# Substitutions in a minibinder against a Bacillales DNA-binding protein

The target is a DNA-binding protein from Bacillales.

Target sequence: MLKNPPLVVDNTVISVYGKSNQFTLLESLYAGNIIIPTEVITEAIVIPSLEAQIKRALGNGWLQEHRINYVDHPNQLKNFARLRKRFGDGESAVMAIAKDQNCTVGSDDLRATHKYCRTNSIPMLGSLGILYDSYDRDHIDEQEGQAILTDMLSKGYRCPVKKFNEILEWFQNGKGRELF

Starting binder: MSEEEEEELNKDPEFRRMKRQIRKVLKKEGMEYSKNQISIAALMYLVRPEGSLAEFLKQVKKYLD

Predicted complex (target, then binder):
């Protein structure tokens, strides 16, 4: 369950779940409570397989595009315009939206995005935290969780753990490697 | 916005031109912005140049600092 809905995702999370063919898991967990900034779509669709999946998700309506504009989101546009001086378009949009709406950032970026979220008390959820949420909410069991993690790693996901039990140890017990 | 940030932005001719356009519209409409408000409004409109500049400036004024 999201701490602060909606989940605003960046290209890292979208890429991990798109490359592993797990968009159905995002849909099952977060339909109606997950948004993707216009700038993140622009970054992601340079990869044709992600473009196809994102277009389908938007067309089905479980993923919603968030376009920052001055009529509906004047404070977001102000913050976004200033953040773009220091950061990329996608990460600036995610930061501006989450700050204004007090929602959850979906990202694996432990550098700029994580620092901004920590500084501004914005909840952050990474690809491993999403995978844990799917287990915790009974969408997958431990064997399925391990299979999905193994597949993500085989497709270039770089993360600090190889075994699903390490994810369980952290999120359930606070033991082992800190994950998000 | 810091003086350092403003100085760096002024190296961009597009930013300087946008500020000049904003000043002209403000004068025509009888509106007043501070120097910092003009700079922030310029950044915002350059990112999303939607609608007339006059309408934009009227709508965003209360959100600038």
């Amino acid at each position: 369950m999201l701490k602060n809905p909606p989940l605003v995702v960046d290209n890292t999370v979208i890429s991990v779940y798109g490359k592993s063919n797990q968009f159905t898991l995002l849909e099952s967990l977060y339909a109606g409570n997950i948004i993707i900034p216009t700038e993140v779509i622009t970054e992601a669709i340079v990869i044709p397989s992600l473009e196809a999946q994102i277009k389908r998700a938007l067309g089905n309506g479980w993923l919603q595009e968030h376009r920052i504009n001055y009529v509906d989101h004047p404070n977001q546009l102000k913050n976004f315009a200033r953040l773009r001086k220091r950061f990329g378009d996608g990460e600036s949009a995610v930061m501006a939206i989450a700050k204004d709406q007090n929602c959850t950032v979906g990202s694996d970026d432990l550098r700029a995005t994580h620092k901004y979220c920590r500084t501004n008390s914005i909840p952050m959820l990474g690809s491993l935290g999403i995978l844990y949420d799917s287990y915790d909410r009974d969408h997958i069991d431990e064997q399925e969780g391990q299979a999905i993690l193994t597949d993500m790693l085989s497709k270039g996901y770089r993360c600090p753990v190889k075994k699903f039990n390490e994810i369980l140890e952290w999120f359930q017990n606070g033991k082992g490697r800190e994950l998000f | 916005m810091s003086e350092e940030e403003e100085e760096e932005l002024n190296k961009d001719p597009e930013f300087r031109r946008m500020k000049r356009q904003i000043r002209k519209v403000l004068k025509k409409e009888g509106m007043e912005y501070s120097k910092n408000q003009i700079s922030i409004a310029a950044l915002m409109y350059l990112v999303r140049p939607e609608g007339s500049l006059a309408e934009f400036l009227k709508q965003v004024k209360k959100y600038l600092d």

All structures and binding outcomes described here come from computation, and none has been measured experimentally.

## The loop after helix 3 and the flanking helices

Round 1 introduces E50D into the binder, which is predicted to bind better and becomes the template. This loop residue keeps its salt bridge to target R67 and now also rests against target Y70. The shorter aspartate may hold the charge in a position that suits both neighbours.

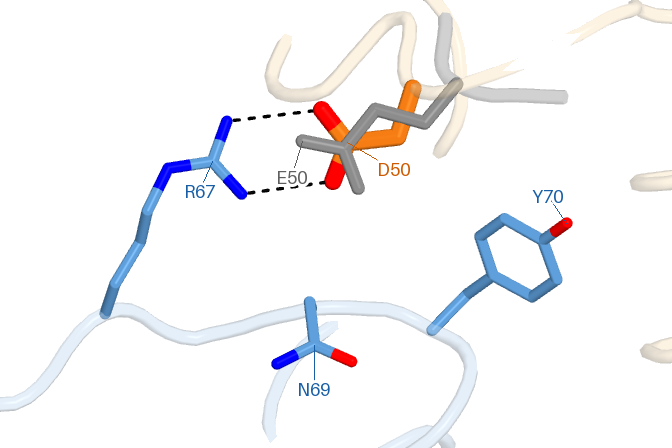
E50D beside target R67, N69 and Y70, with the old side chain gray, the new one orange and target residues blue. Throughout, dashed lines are the polar contacts of just the one model drawn; the description keeps to bonds found in a majority of the models.

Round 2 tests Y63F in helix 4, and predicted binding is far worse. Binder Y63 lies against target P74 and forms a backbone hydrogen bond with target K78, whereas the variant cannot be placed reliably. Only the ring hydroxyl is removed, and these contacts do not explain so large a loss.

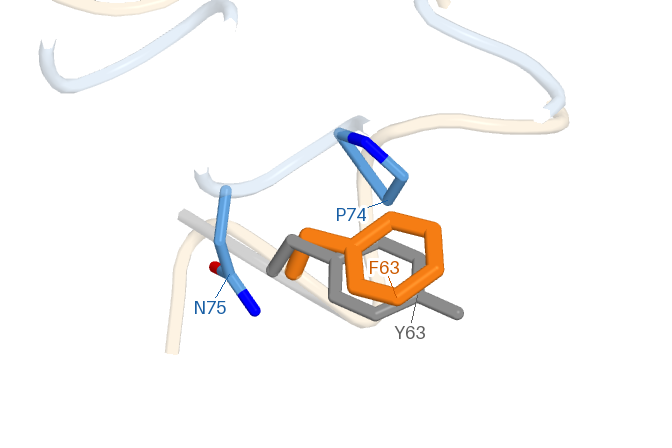
Y63F laid onto the template's pose, with target P74 and N75.

In round 3, M1V, L43R and D50V together give much worse predicted binding and no dependable pose. In the template, M1 grazes target R82, L43 in helix 3 meets target K85, and D50 pairs with target R67. Adding a positive charge near lysine and removing a salt bridge could both hurt, but their effects are not separated.

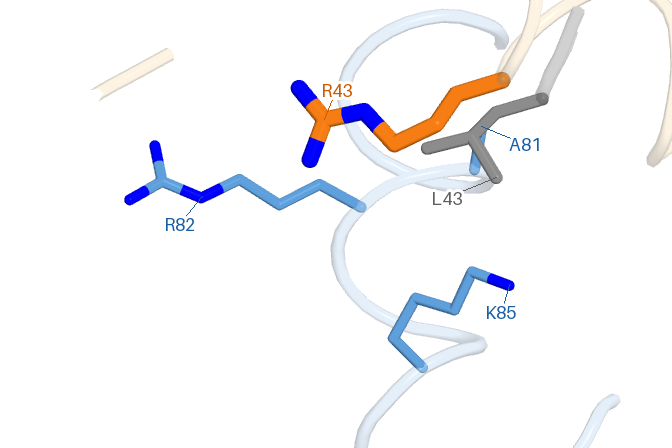
L43R with target A81, R82 and K85.

K61A, in helix 4, is predicted to bind far worse in round 4. Binder K61 has no persistent target contact, so the interface does not explain why the variant's placement becomes uncertain.

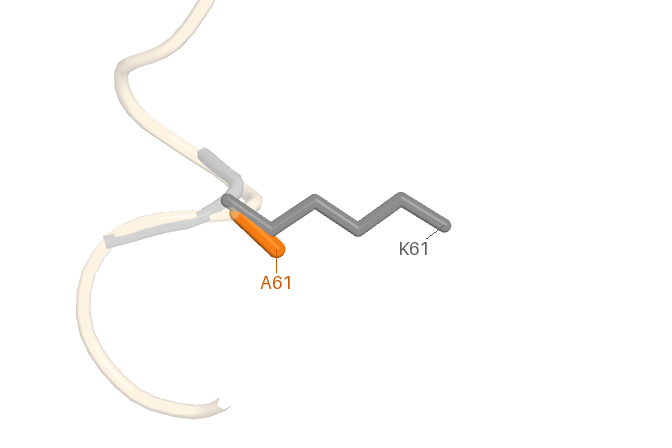
K61A laid onto the template's pose, with no target residue near enough to draw.

Round 5 makes Y63N, and the binder is expected to bind much worse. No convincing complex emerges. A small polar amide may be a poor replacement for the ring that covers target P74, although phenylalanine keeps the ring and also fares badly in this template.

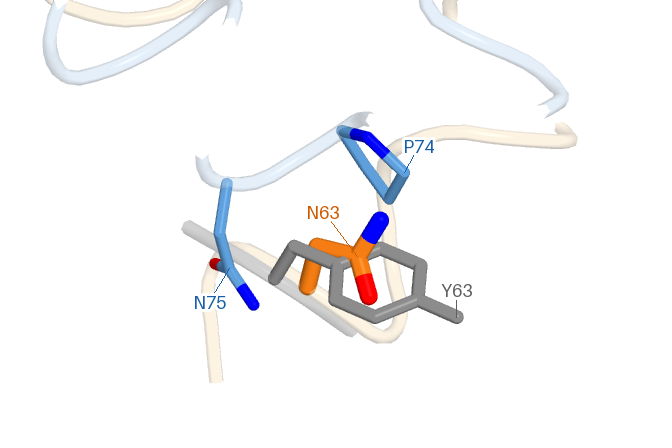
Y63N laid onto the template's pose, with target P74 and N75.

## Helix 3 and its neighbours

Round 6 combines M1Q, E5W and M44V, with far worse predicted binding and no reliable pose. Binder M1 only brushes target R82, but E5 in helix 1 forms a salt bridge to it that tryptophan cannot make. Valine may also be too short to reach target L77 and K78 from helix 3 as M44 does. No single substitution can be blamed.

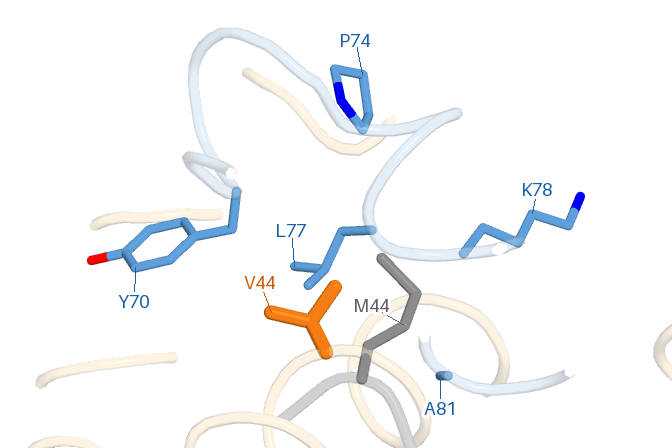
M44V with target Y70, P74, L77, K78 and A81.

With L43Q, M44I and Y63F in round 7, modelled binding is again much worse. The original residues contact target K85, L77, K78 and P74, while the variant's position is unresolved. Y63F alone is already damaging in this template, so little can be inferred about the other two.

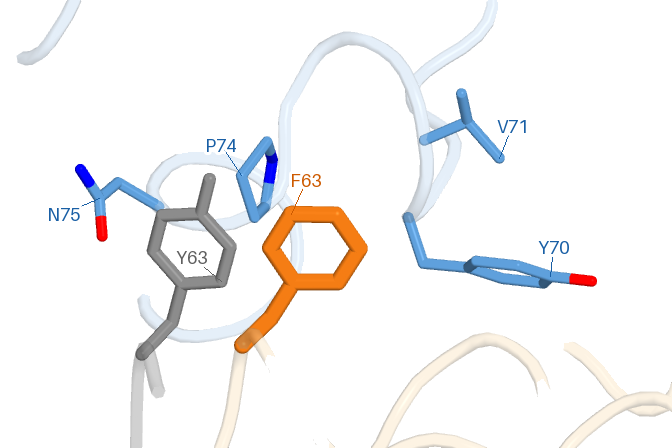
Y63F with target Y70, V71, P74 and N75.

Round 8 brings V47A, Q59H and D65N, and the design is predicted to bind better, so all three enter the template. In helix 3, A47 keeps valine's contacts with target F80, A81 and R84. In helix 4, H59 still lies against target Y70, and adds a hydrogen bond to its backbone and contact with target V71. Terminal N65, like the aspartate before it, only skims target K78. Histidine's ability to both pack and hydrogen bond offers a plausible explanation, but it is not tested alone.

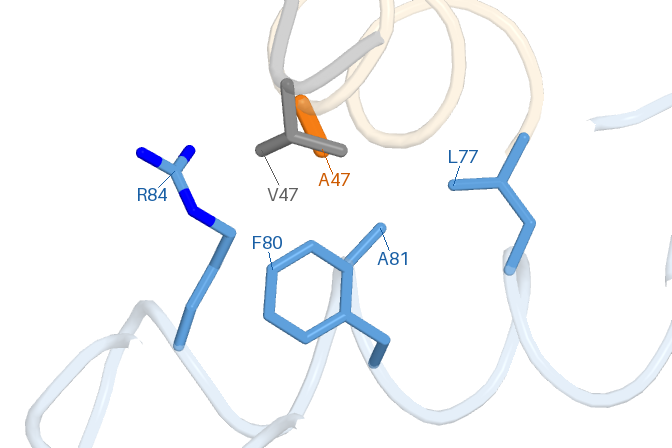
V47A with target L77, F80, A81 and R84.

Round 9 applies M44A, A47L and E55A, which are predicted to make binding far worse. The complex is too uncertain to assign new contacts. Alanine probably forfeits M44's packing against target L77 and K78, while leucine adds bulk near target F80, A81 and R84. Binder E55 in helix 4 has only marginal contact with target Y70 to lose.

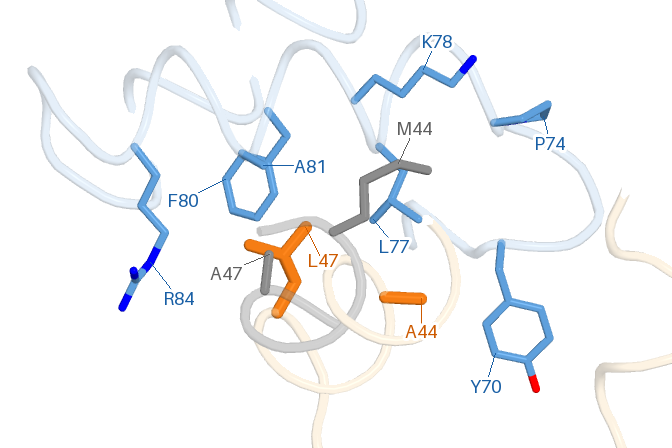
A47L and M44A with target Y70, P74, L77, K78, F80, A81 and R84.

Much worse binding is also predicted for E5D, L43V and A47L in round 10. The salt bridge from position 5 moves from target R82 to K85, position 43 shifts from target K85 to A81, and binder L9 loses target K85. L47 keeps alanine's partners. The rearrangement around target K85 may be responsible, though a cost from the larger L47 cannot be excluded.

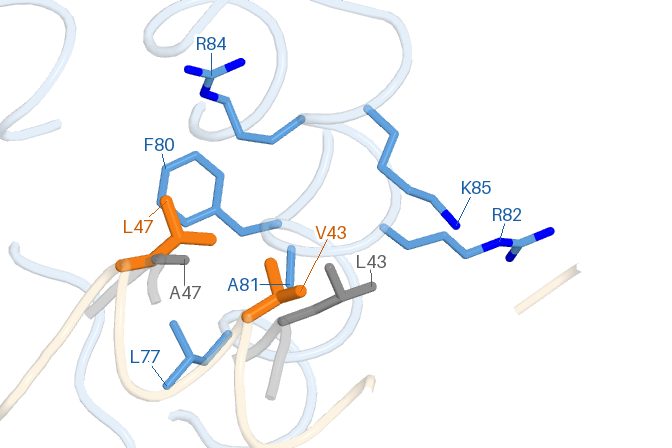
A47L and L43V with target L77, F80, A81, R82, R84 and K85.

## Helices 4, 1 and 2

Round 11 repeats Y63F on the current template, and predicted binding is essentially unchanged, so Y63 stays. F63 preserves both the contact with target P74 and the backbone hydrogen bond with target K78. The contrast with round 2 suggests that the hydroxyl's importance depends on the rest of the binder.

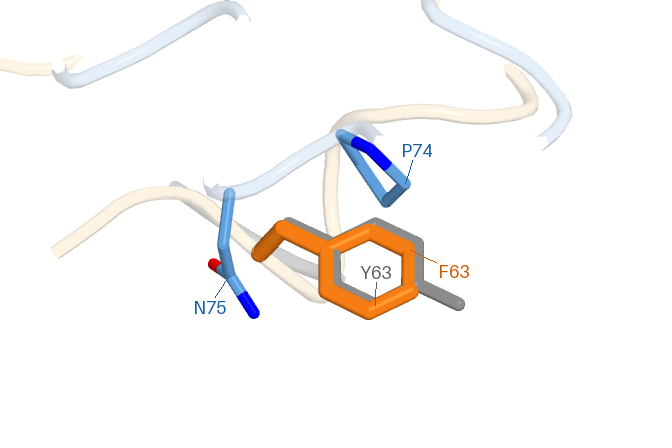
Y63F with target P74 and N75.

In round 12, L9A in helix 1 leaves expected binding about the same and is not adopted. Leucine leans on target K85, whereas alanine makes no lasting contact. That interaction therefore appears dispensable on its own.

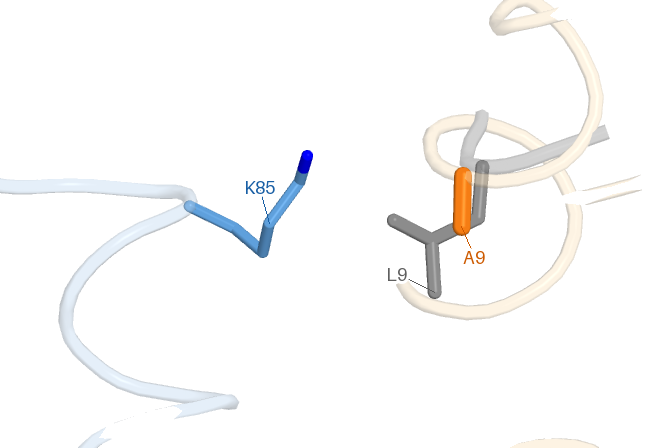
L9A with target K85.

Round 13 makes R20K in helix 2, which is predicted to bind better and is carried forward. Both side chains are positively charged and neither consistently touches the target, so the contacts leave this gain unexplained.

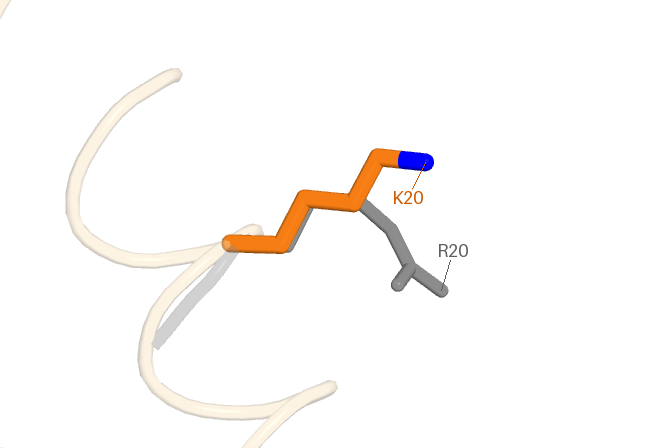
R20K, with no target residue near enough to draw.

## Binder residues facing target L77

Round 14 tests M44Y, and computed binding is far worse. Tyrosine keeps methionine's contacts with target L77 and K78 and also reaches target Y70, while binder L43 gains target A81. However, binder I40, A47 and D50 lose their packing against target K78, R84 and Y70, respectively. The rigid ring probably displaces neighbouring contacts that flexible methionine accommodates.

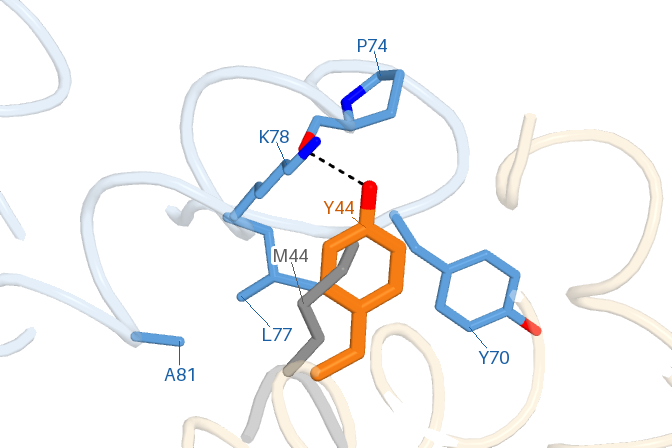
M44Y with target Y70, P74, L77, K78 and A81.

The loop substitution R48F in round 15 is predicted to bind much worse. Binder R48 forms a salt bridge with target E39, hydrogen bonds to the backbone of target I68, and lies along target R67 and L77. Phenylalanine keeps that packing and adds target N69, but loses both polar bonds, and binder D50 parts from target Y70. Those interactions apparently outweigh any repulsion between binder R48 and target R67.

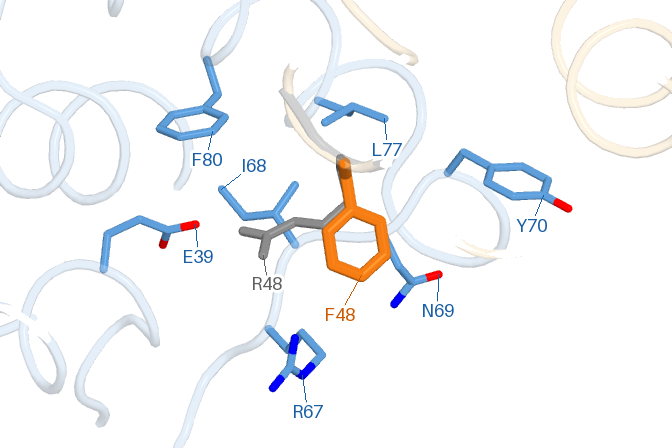
R48F with target E39, R67, I68, N69, Y70, L77 and F80.

## The whole interface

The best design carries R20K, V47A, E50D, Q59H and D65N. It is predicted to bind far better than the starting binder, with a confidently modelled interface.

Final binder: MSEEEEEELNKDPEFRRMKKQIRKVLKKEGMEYSKNQISIAALMYLARPDGSLAEFLKHVKKYLN

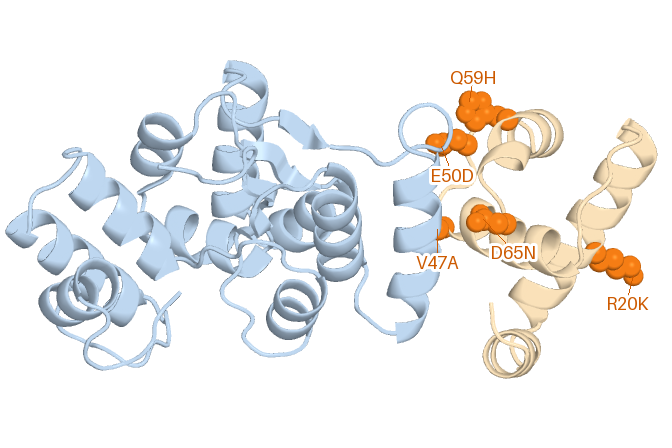
The final complex, with the target pale blue, the binder pale orange and side chains that differ from the start as orange spheres.

The predictions favor a charged binder loop, with arginine at 48 for target E39 and the I68 backbone, and aspartate at 50 for target R67 and Y70. In helix 3, they favor flexible methionine at 44 against target L77 and K78. Leucine at 43, a small residue at 47, histidine at 59 and glutamate at 5 also appear suitable, though these positions are varied only in combinations. In helix 4, F56 and V60, both untested, join H59 around target Y70. Position 63 suits an aromatic ring against target P74, with tyrosine the safer choice. Lysine at 20 is preferred to arginine for no evident interface reason.

The predictions disfavor tyrosine at 44, phenylalanine at 48, asparagine at 63 and alanine at 61. With less certainty, they also argue against placing a positive charge near target K85 or removing the acidic partners of target R67 and R82.